Client: The surface of the mitochondrial serine/threonine-protein phosphatase PGAM5 mixes charged side chains with exposed aromatic ones. How can a 63-residue minibinder satisfy the polar groups while covering the greasy ones?

The target is: MRWVRCLLSATGLSLSPSTSWDWDWDARQKNSPSKATRYLLLVRHGQYDFSNGKLTPKGWEQAFATARRLKELNLPLQYIVGSSMPRAMETASAISSILESGVALLPTNELLREGAPYPDIPKRSSWKPPLSYHVDGARIEAAFRNYFHRAPPEQKKDSYEIIVCHANVIRYFVCRALQLPPEAWLRLSLKHASLSIICIRPDGRISLRALGDSGHLPPNLLTV

The starting binder is: MSVTAVYNHVKPDFKPEERPKVREILEAIKAEHPNATDDEFKELAKDRFYAAFGKNFTYVLFQ

The two are predicted to dock like this:
């Protein structure tokens, strides 16, 4: 007890005991809760070609490897949704083709497009996109609120939902869901076609089950 | 990786007055490291942008 408190003080970490979990983070604390857990399977798109915004040959190999991994998990997958950007759409299509007709491929969501949700911290960089953080932050927060919430009361069974999007969006989602300081988003690293898993419990508790998992990708397919 | 495609991709992250230097840096990397993989090129670019502009792009550029 005294050792742990002394160590934390010596490292300069500010751990406030009064910093509490916001139980109403999804505005659903008052609802009649389902007993169901929601699992959000966040997939970063595969490697892509900057000239046309589409997956490279390696990006397709990555997308199919992730698709096979998702099939091997043998989960009761509900749907696939993705960003409207071509690299995300193609990654989602690879996953859909391997998972077959049992898992619906939903229309794309513009809110899931890549962006810059929060400034670089510490602010030693002179990089300042003109209003991009302000605009992108609001959009990506709206995407977060659309997908991150407790299961609705009518949901009777656990759900597994696939969201194909982008590194910065996933970084923001993870920080936001865990109620970490938003500045921490740049401390997360994700490889192409990696899998991150967020578990949303009926009482509103969140756990991060995987962050940027790429263990299913052979070394020659690892790109950032 | 085409320098023009990379330049157009990263251009929004730089002020207009910085952009000629950005292109110059990317061209220099291509000339000096013609066999660099895409990931090697990106890392070289991040290092040189930090040296030239003081911008830490380690986790944001090329997403």

Consultant: We can examine that through replacements in the binder, comparing each step with the reference, the best design so far. Every structure and outcome here is computed, not measured. The starting binder, our first reference, has no reliably predicted position on the target.

Client: Step 1 is V60A, in the binder's tail loop.

Consultant: It is predicted to be neutral. The smaller A60 rests against target W185, but that contact brings no overall advantage, so V60 stays.

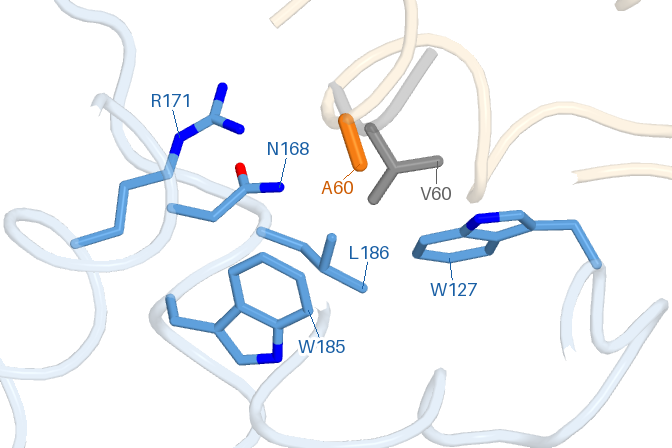
V60A near target W127, W185 and L186, with the old side chain gray, the new one orange and target residues blue. Here and below, any dashes link polar atoms that lie close in one sampled model; a bond that most other predictions lack is treated as absent in the text.

Client: What about A5V, in helix 1?

Consultant: Predicted affinity falls. Branched valine generally suits helices less well than alanine, though neither binder docks convincingly enough to test that explanation.

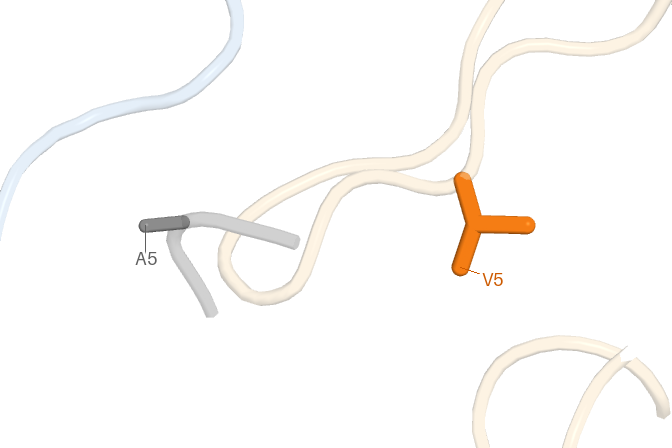
A5V, with the old binder laid onto the new pose and no target residue close enough to draw.

Client: And A5M?

Consultant: Predicted binding is weaker. Methionine is flexible and comfortable in helices, so branching alone cannot explain both results. The placement remains uncertain.

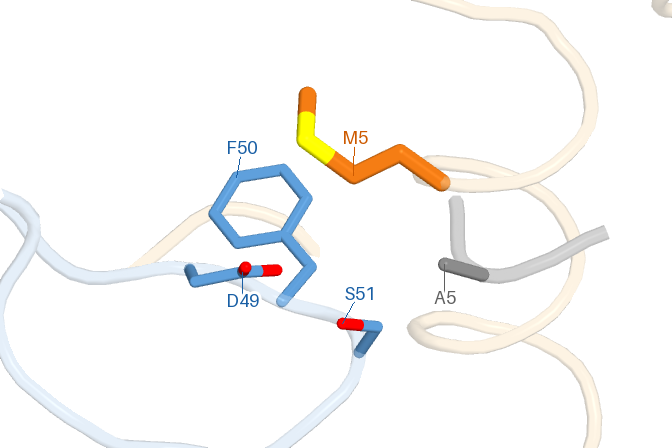
A5M beside target D49, F50 and S51.

Client: Step 4 combines D39S in helix 3 with Y59H+Q63N in the tail.

Consultant: Together they are predicted to be deleterious. They remove a negative charge and shrink all three side chains, but without a dependable pose, none can be singled out.

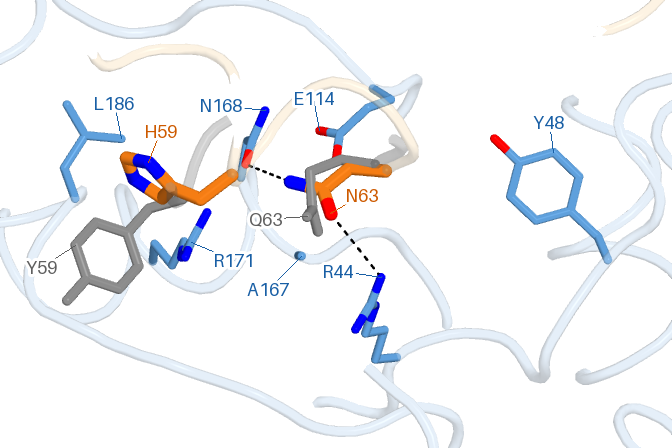
Y59H+Q63N with target R44, Y48, E114, N168 and L186.

Client: How does A5Y fare?

Consultant: It is predicted to bind more weakly, again with no settled position. All three larger residues trail alanine, perhaps because this position favors a small side chain.

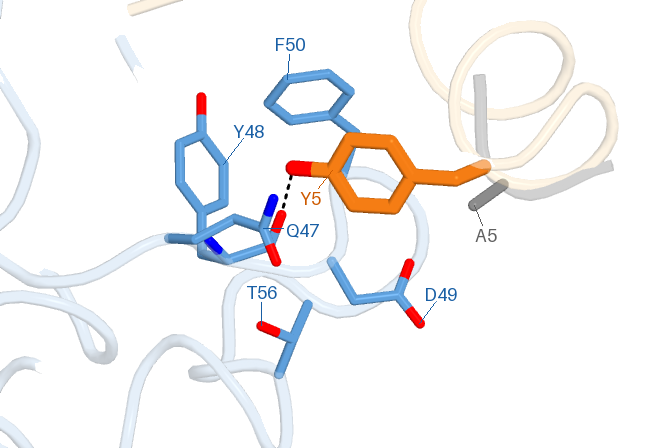
A5Y near target Y48, D49 and F50, with the old binder laid onto the new pose.

Client: What comes of D39Q+K55Y+F57Y?

Consultant: Predicted affinity drops. Two charges disappear and the tail gains two phenolic groups, but no trustworthy contacts show which change matters.

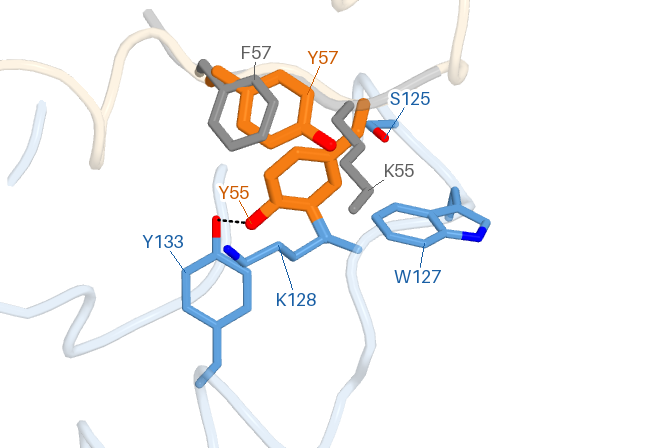
K55Y+F57Y near target S125, W127 and Y133, with the old binder laid onto the new pose.

Client: Step 7 is Y59M.

Consultant: Predicted binding is essentially unchanged. Trading the aromatic ring for a flexible, nonpolar chain leaves the docking unresolved, and Y59 stays.

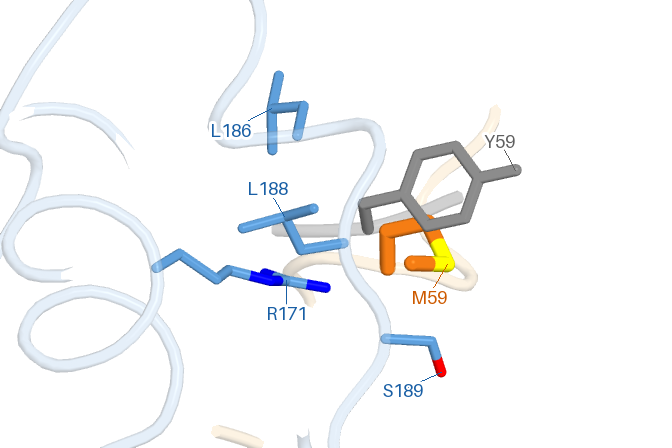
Y59M near target R171, L186 and L188.

Client: What does H9A do in helix 1?

Consultant: It is predicted to be deleterious. Alanine gives up a ring that can pack and hydrogen bond, although the models are too uncertain to identify a lost partner.

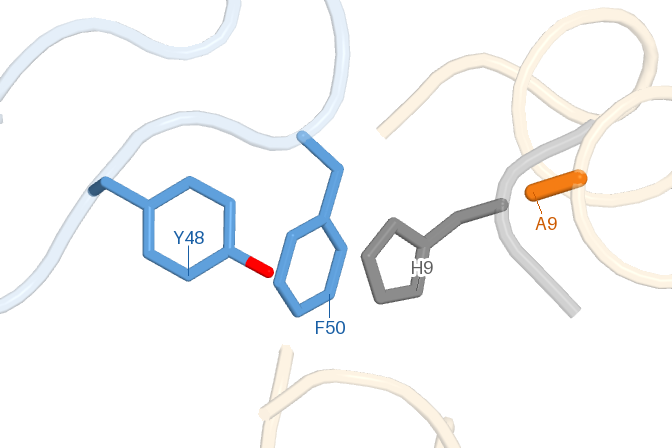
H9A beside target Y48 and F50.

Client: And H9W?

Consultant: Predicted binding weakens here too, with the binder still unanchored. Since both smaller and larger residues lose, histidine's particular shape or polarity may matter.

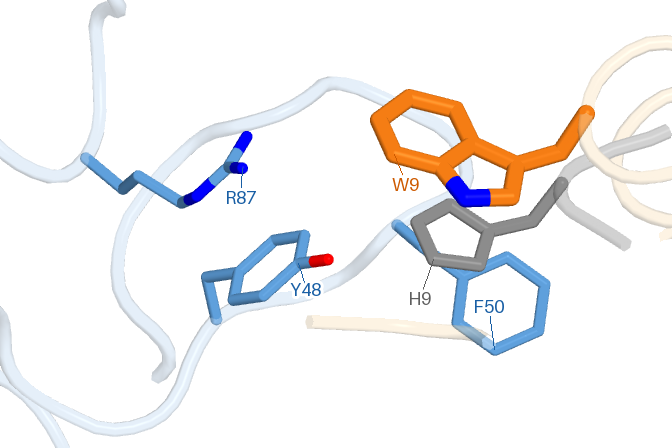
H9W near target Y48, F50 and R87.

Client: Step 10 is K55L, in the loop after helix 3.

Consultant: Predicted affinity declines. Swapping the positive charge for a hydrophobic branch yields no credible binding arrangement.

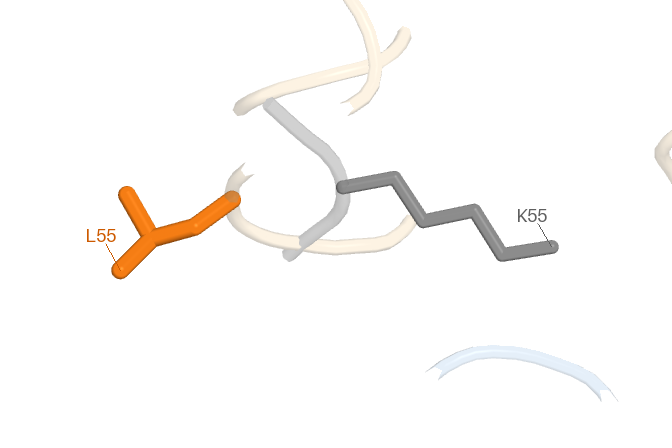
K55L, with the old binder laid onto the new pose and no target residue within drawing range.

Client: How about K42Q, in helix 3?

Consultant: That variant is predicted to bind more weakly. Glutamine stays polar but loses lysine's charge and some reach. There are no dependable contacts to say which counts.

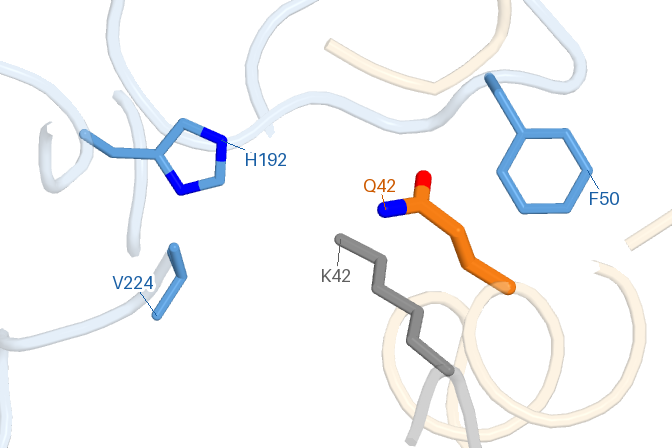
K42Q near target F50, H192 and V224.

Client: And Y59F?

Consultant: Predicted binding is weaker, and the pose stays uncertain. Only a hydroxyl is removed, yet methionine lacks it too and is neutral, so a lost hydrogen bond is an insufficient explanation.

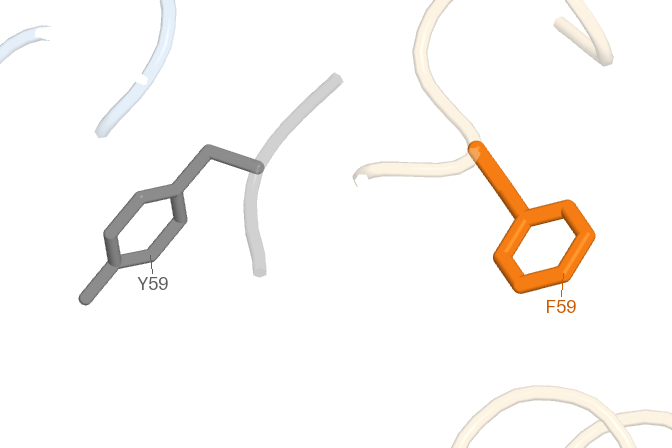
Y59F, with the old binder laid onto the new pose and no target residue near enough to show.

Client: Step 13 is F57W, also in the tail.

Consultant: It is predicted to be neutral. The larger ring system does not settle the binder onto the target, so F57 stays.

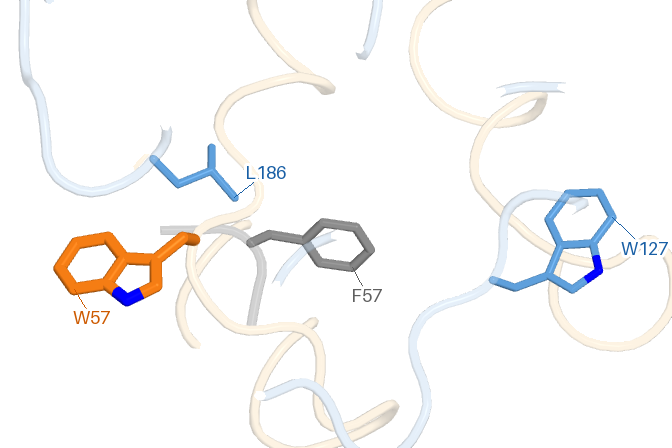
F57W near target W127 and L186.

Client: What happens with K55N?

Consultant: Predicted affinity falls. Like leucine, this short polar residue trails lysine, and the unreliable docking offers no reason. The starting binder remains the reference.

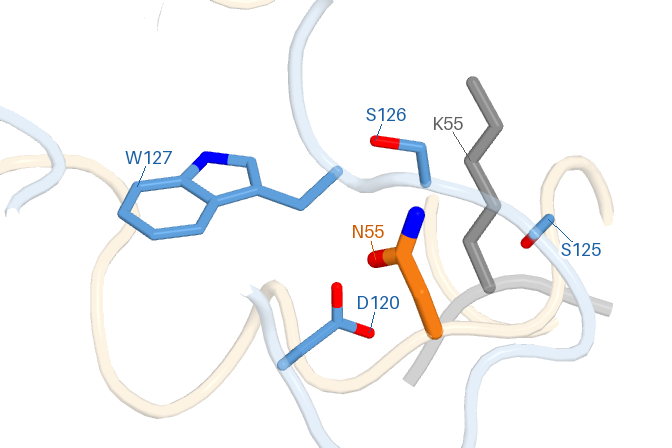
K55N near target D120, S126 and W127.

Client: Step 15 is F62H, near the binder's C-terminus.

Consultant: Predicted affinity rises sharply, and the binder now adopts a well-defined pose. The backbone of H62 hydrogen bonds to target R44, and the residue lies against target V224. A smaller, polar ring plausibly suits this spot, beside an arginine and the end of the target chain, better than phenylalanine does. F62H becomes the reference.

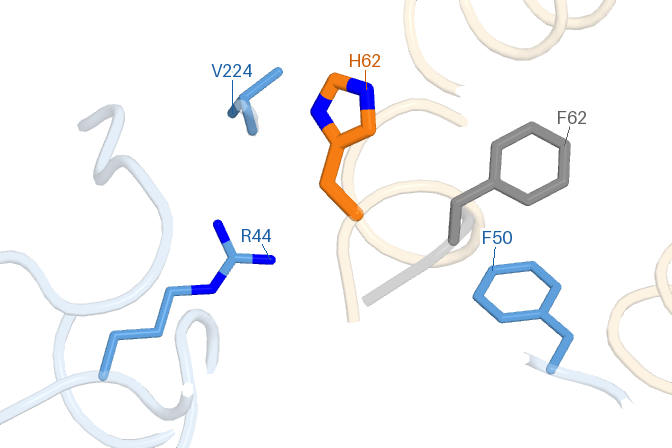
F62H with target R44, F50 and V224.

Client: What does Y59H do on that background?

Consultant: Predicted binding stays about the same. Y59 nestles against target W127, W185 and L186. H59 keeps those neighbors and adds a backbone hydrogen bond to target N168. The patch seems to accept either ring, and the extra bond brings no clear gain, so the reference keeps Y59.

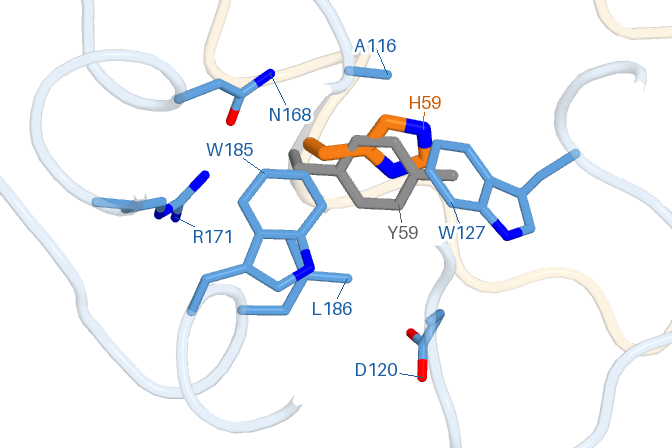
Y59H among target W127, N168, W185 and L186.

Client: Step 17 is P16D, in helix 2, together with K55I+Y59H.

Consultant: The modelled interface improves, and all three are carried forward. Position 16 makes no lasting target contact before or after. I55 lies against target W127 as lysine did, now offering a wholly nonpolar side chain. H59 leaves W127, keeps target W185 and L186, and both touches and hydrogen bonds to target Y133, while its backbone bonds to N168. Elsewhere, binder D13 also meets and hydrogen bonds to Y133, and binder V6 reaches target F50.

The bonds around Y133 may contribute, but no single replacement earns the credit. Y59H alone is neutral, and the other two are never tested separately.

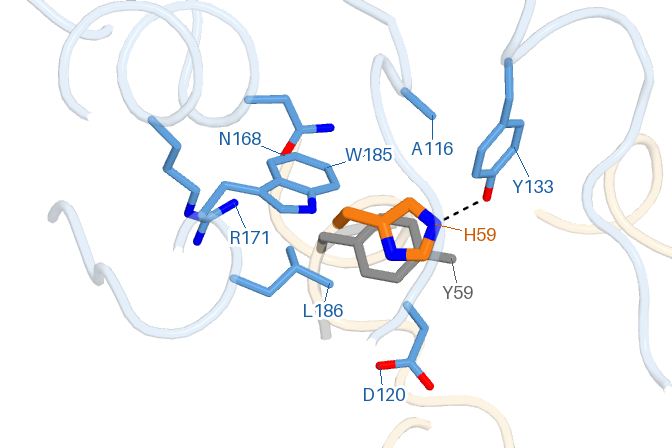
Y59H with target Y133, N168, W185 and L186.

Client: And Q63N, at the binder's C-terminus?

Consultant: It is predicted to bind more tightly and becomes the reference. Like glutamine, N63 touches target E114 and bonds through its backbone to target R44, but it adds a hydrogen bond to target Y48. One methylene fewer probably positions the amide better.

Contacts shift elsewhere too. The backbones of binder A51 and A52 now bond to target R124, and binder I55 reaches target P122. Binder Y50 loses its packing and hydrogen bond with R124, and binder F53 its backbone bond to target S125. The gain may therefore extend beyond the Y48 bond.

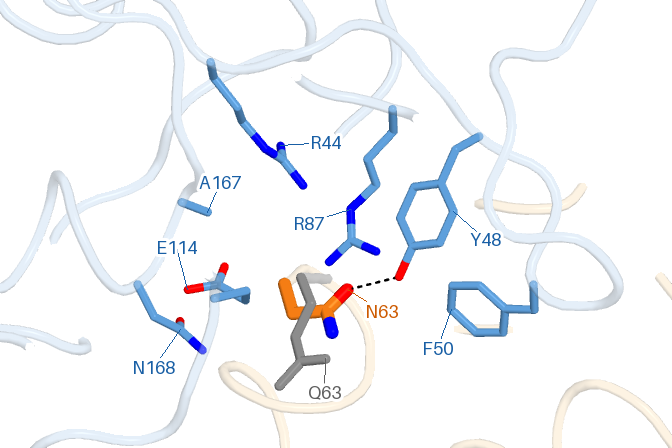
Q63N with target R44, Y48 and E114.

Client: Which design is best overall?

Consultant: The one carrying P16D+K55I+Y59H+F62H+Q63N. Its modelled interface is confident, and its predicted binding is far stronger than at the start.

Its sequence is: MSVTAVYNHVKPDFKDEERPKVREILEAIKAEHPNATDDEFKELAKDRFYAAFGINFTHVLHN

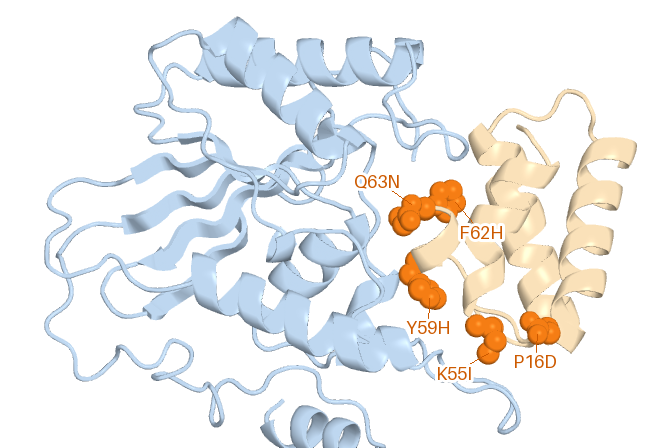
The final complex, with the target pale blue, the binder pale orange and side chains that differ from the start as orange spheres.

Client: So what does this target want from a binder?

Consultant: The predictions favor a compact, polar end to the tail, where the single-replacement evidence is clearest. Histidine at binder position 62 lies against target V224 and, in the final model, also bonds to its backbone. Asparagine at 63 reaches target Y48, and both backbones engage target R44.

Further back, the models favor a ring at 59 against target W185 and L186, with H59 and binder D13 sharing hydrogen bonds to target Y133. Nonpolar I55 covers target P122 and W127, though its individual value is unproven. Binder M1, V6, H9 and K42 surround target F50, binder D39 meets target T223 and V224, and the backbone at 51 and 52 holds target R124.

The predictions argue against phenylalanine at 62 and the longer amide at 63. More tentatively, they discourage enlarging A5, replacing H9 or K42, and placing leucine or asparagine at 55 or phenylalanine at 59. Those results come from binders without a settled pose, and background can matter: Y59H and Q63N belong both to the losing combination in step 4 and to the design with the strongest predicted binding.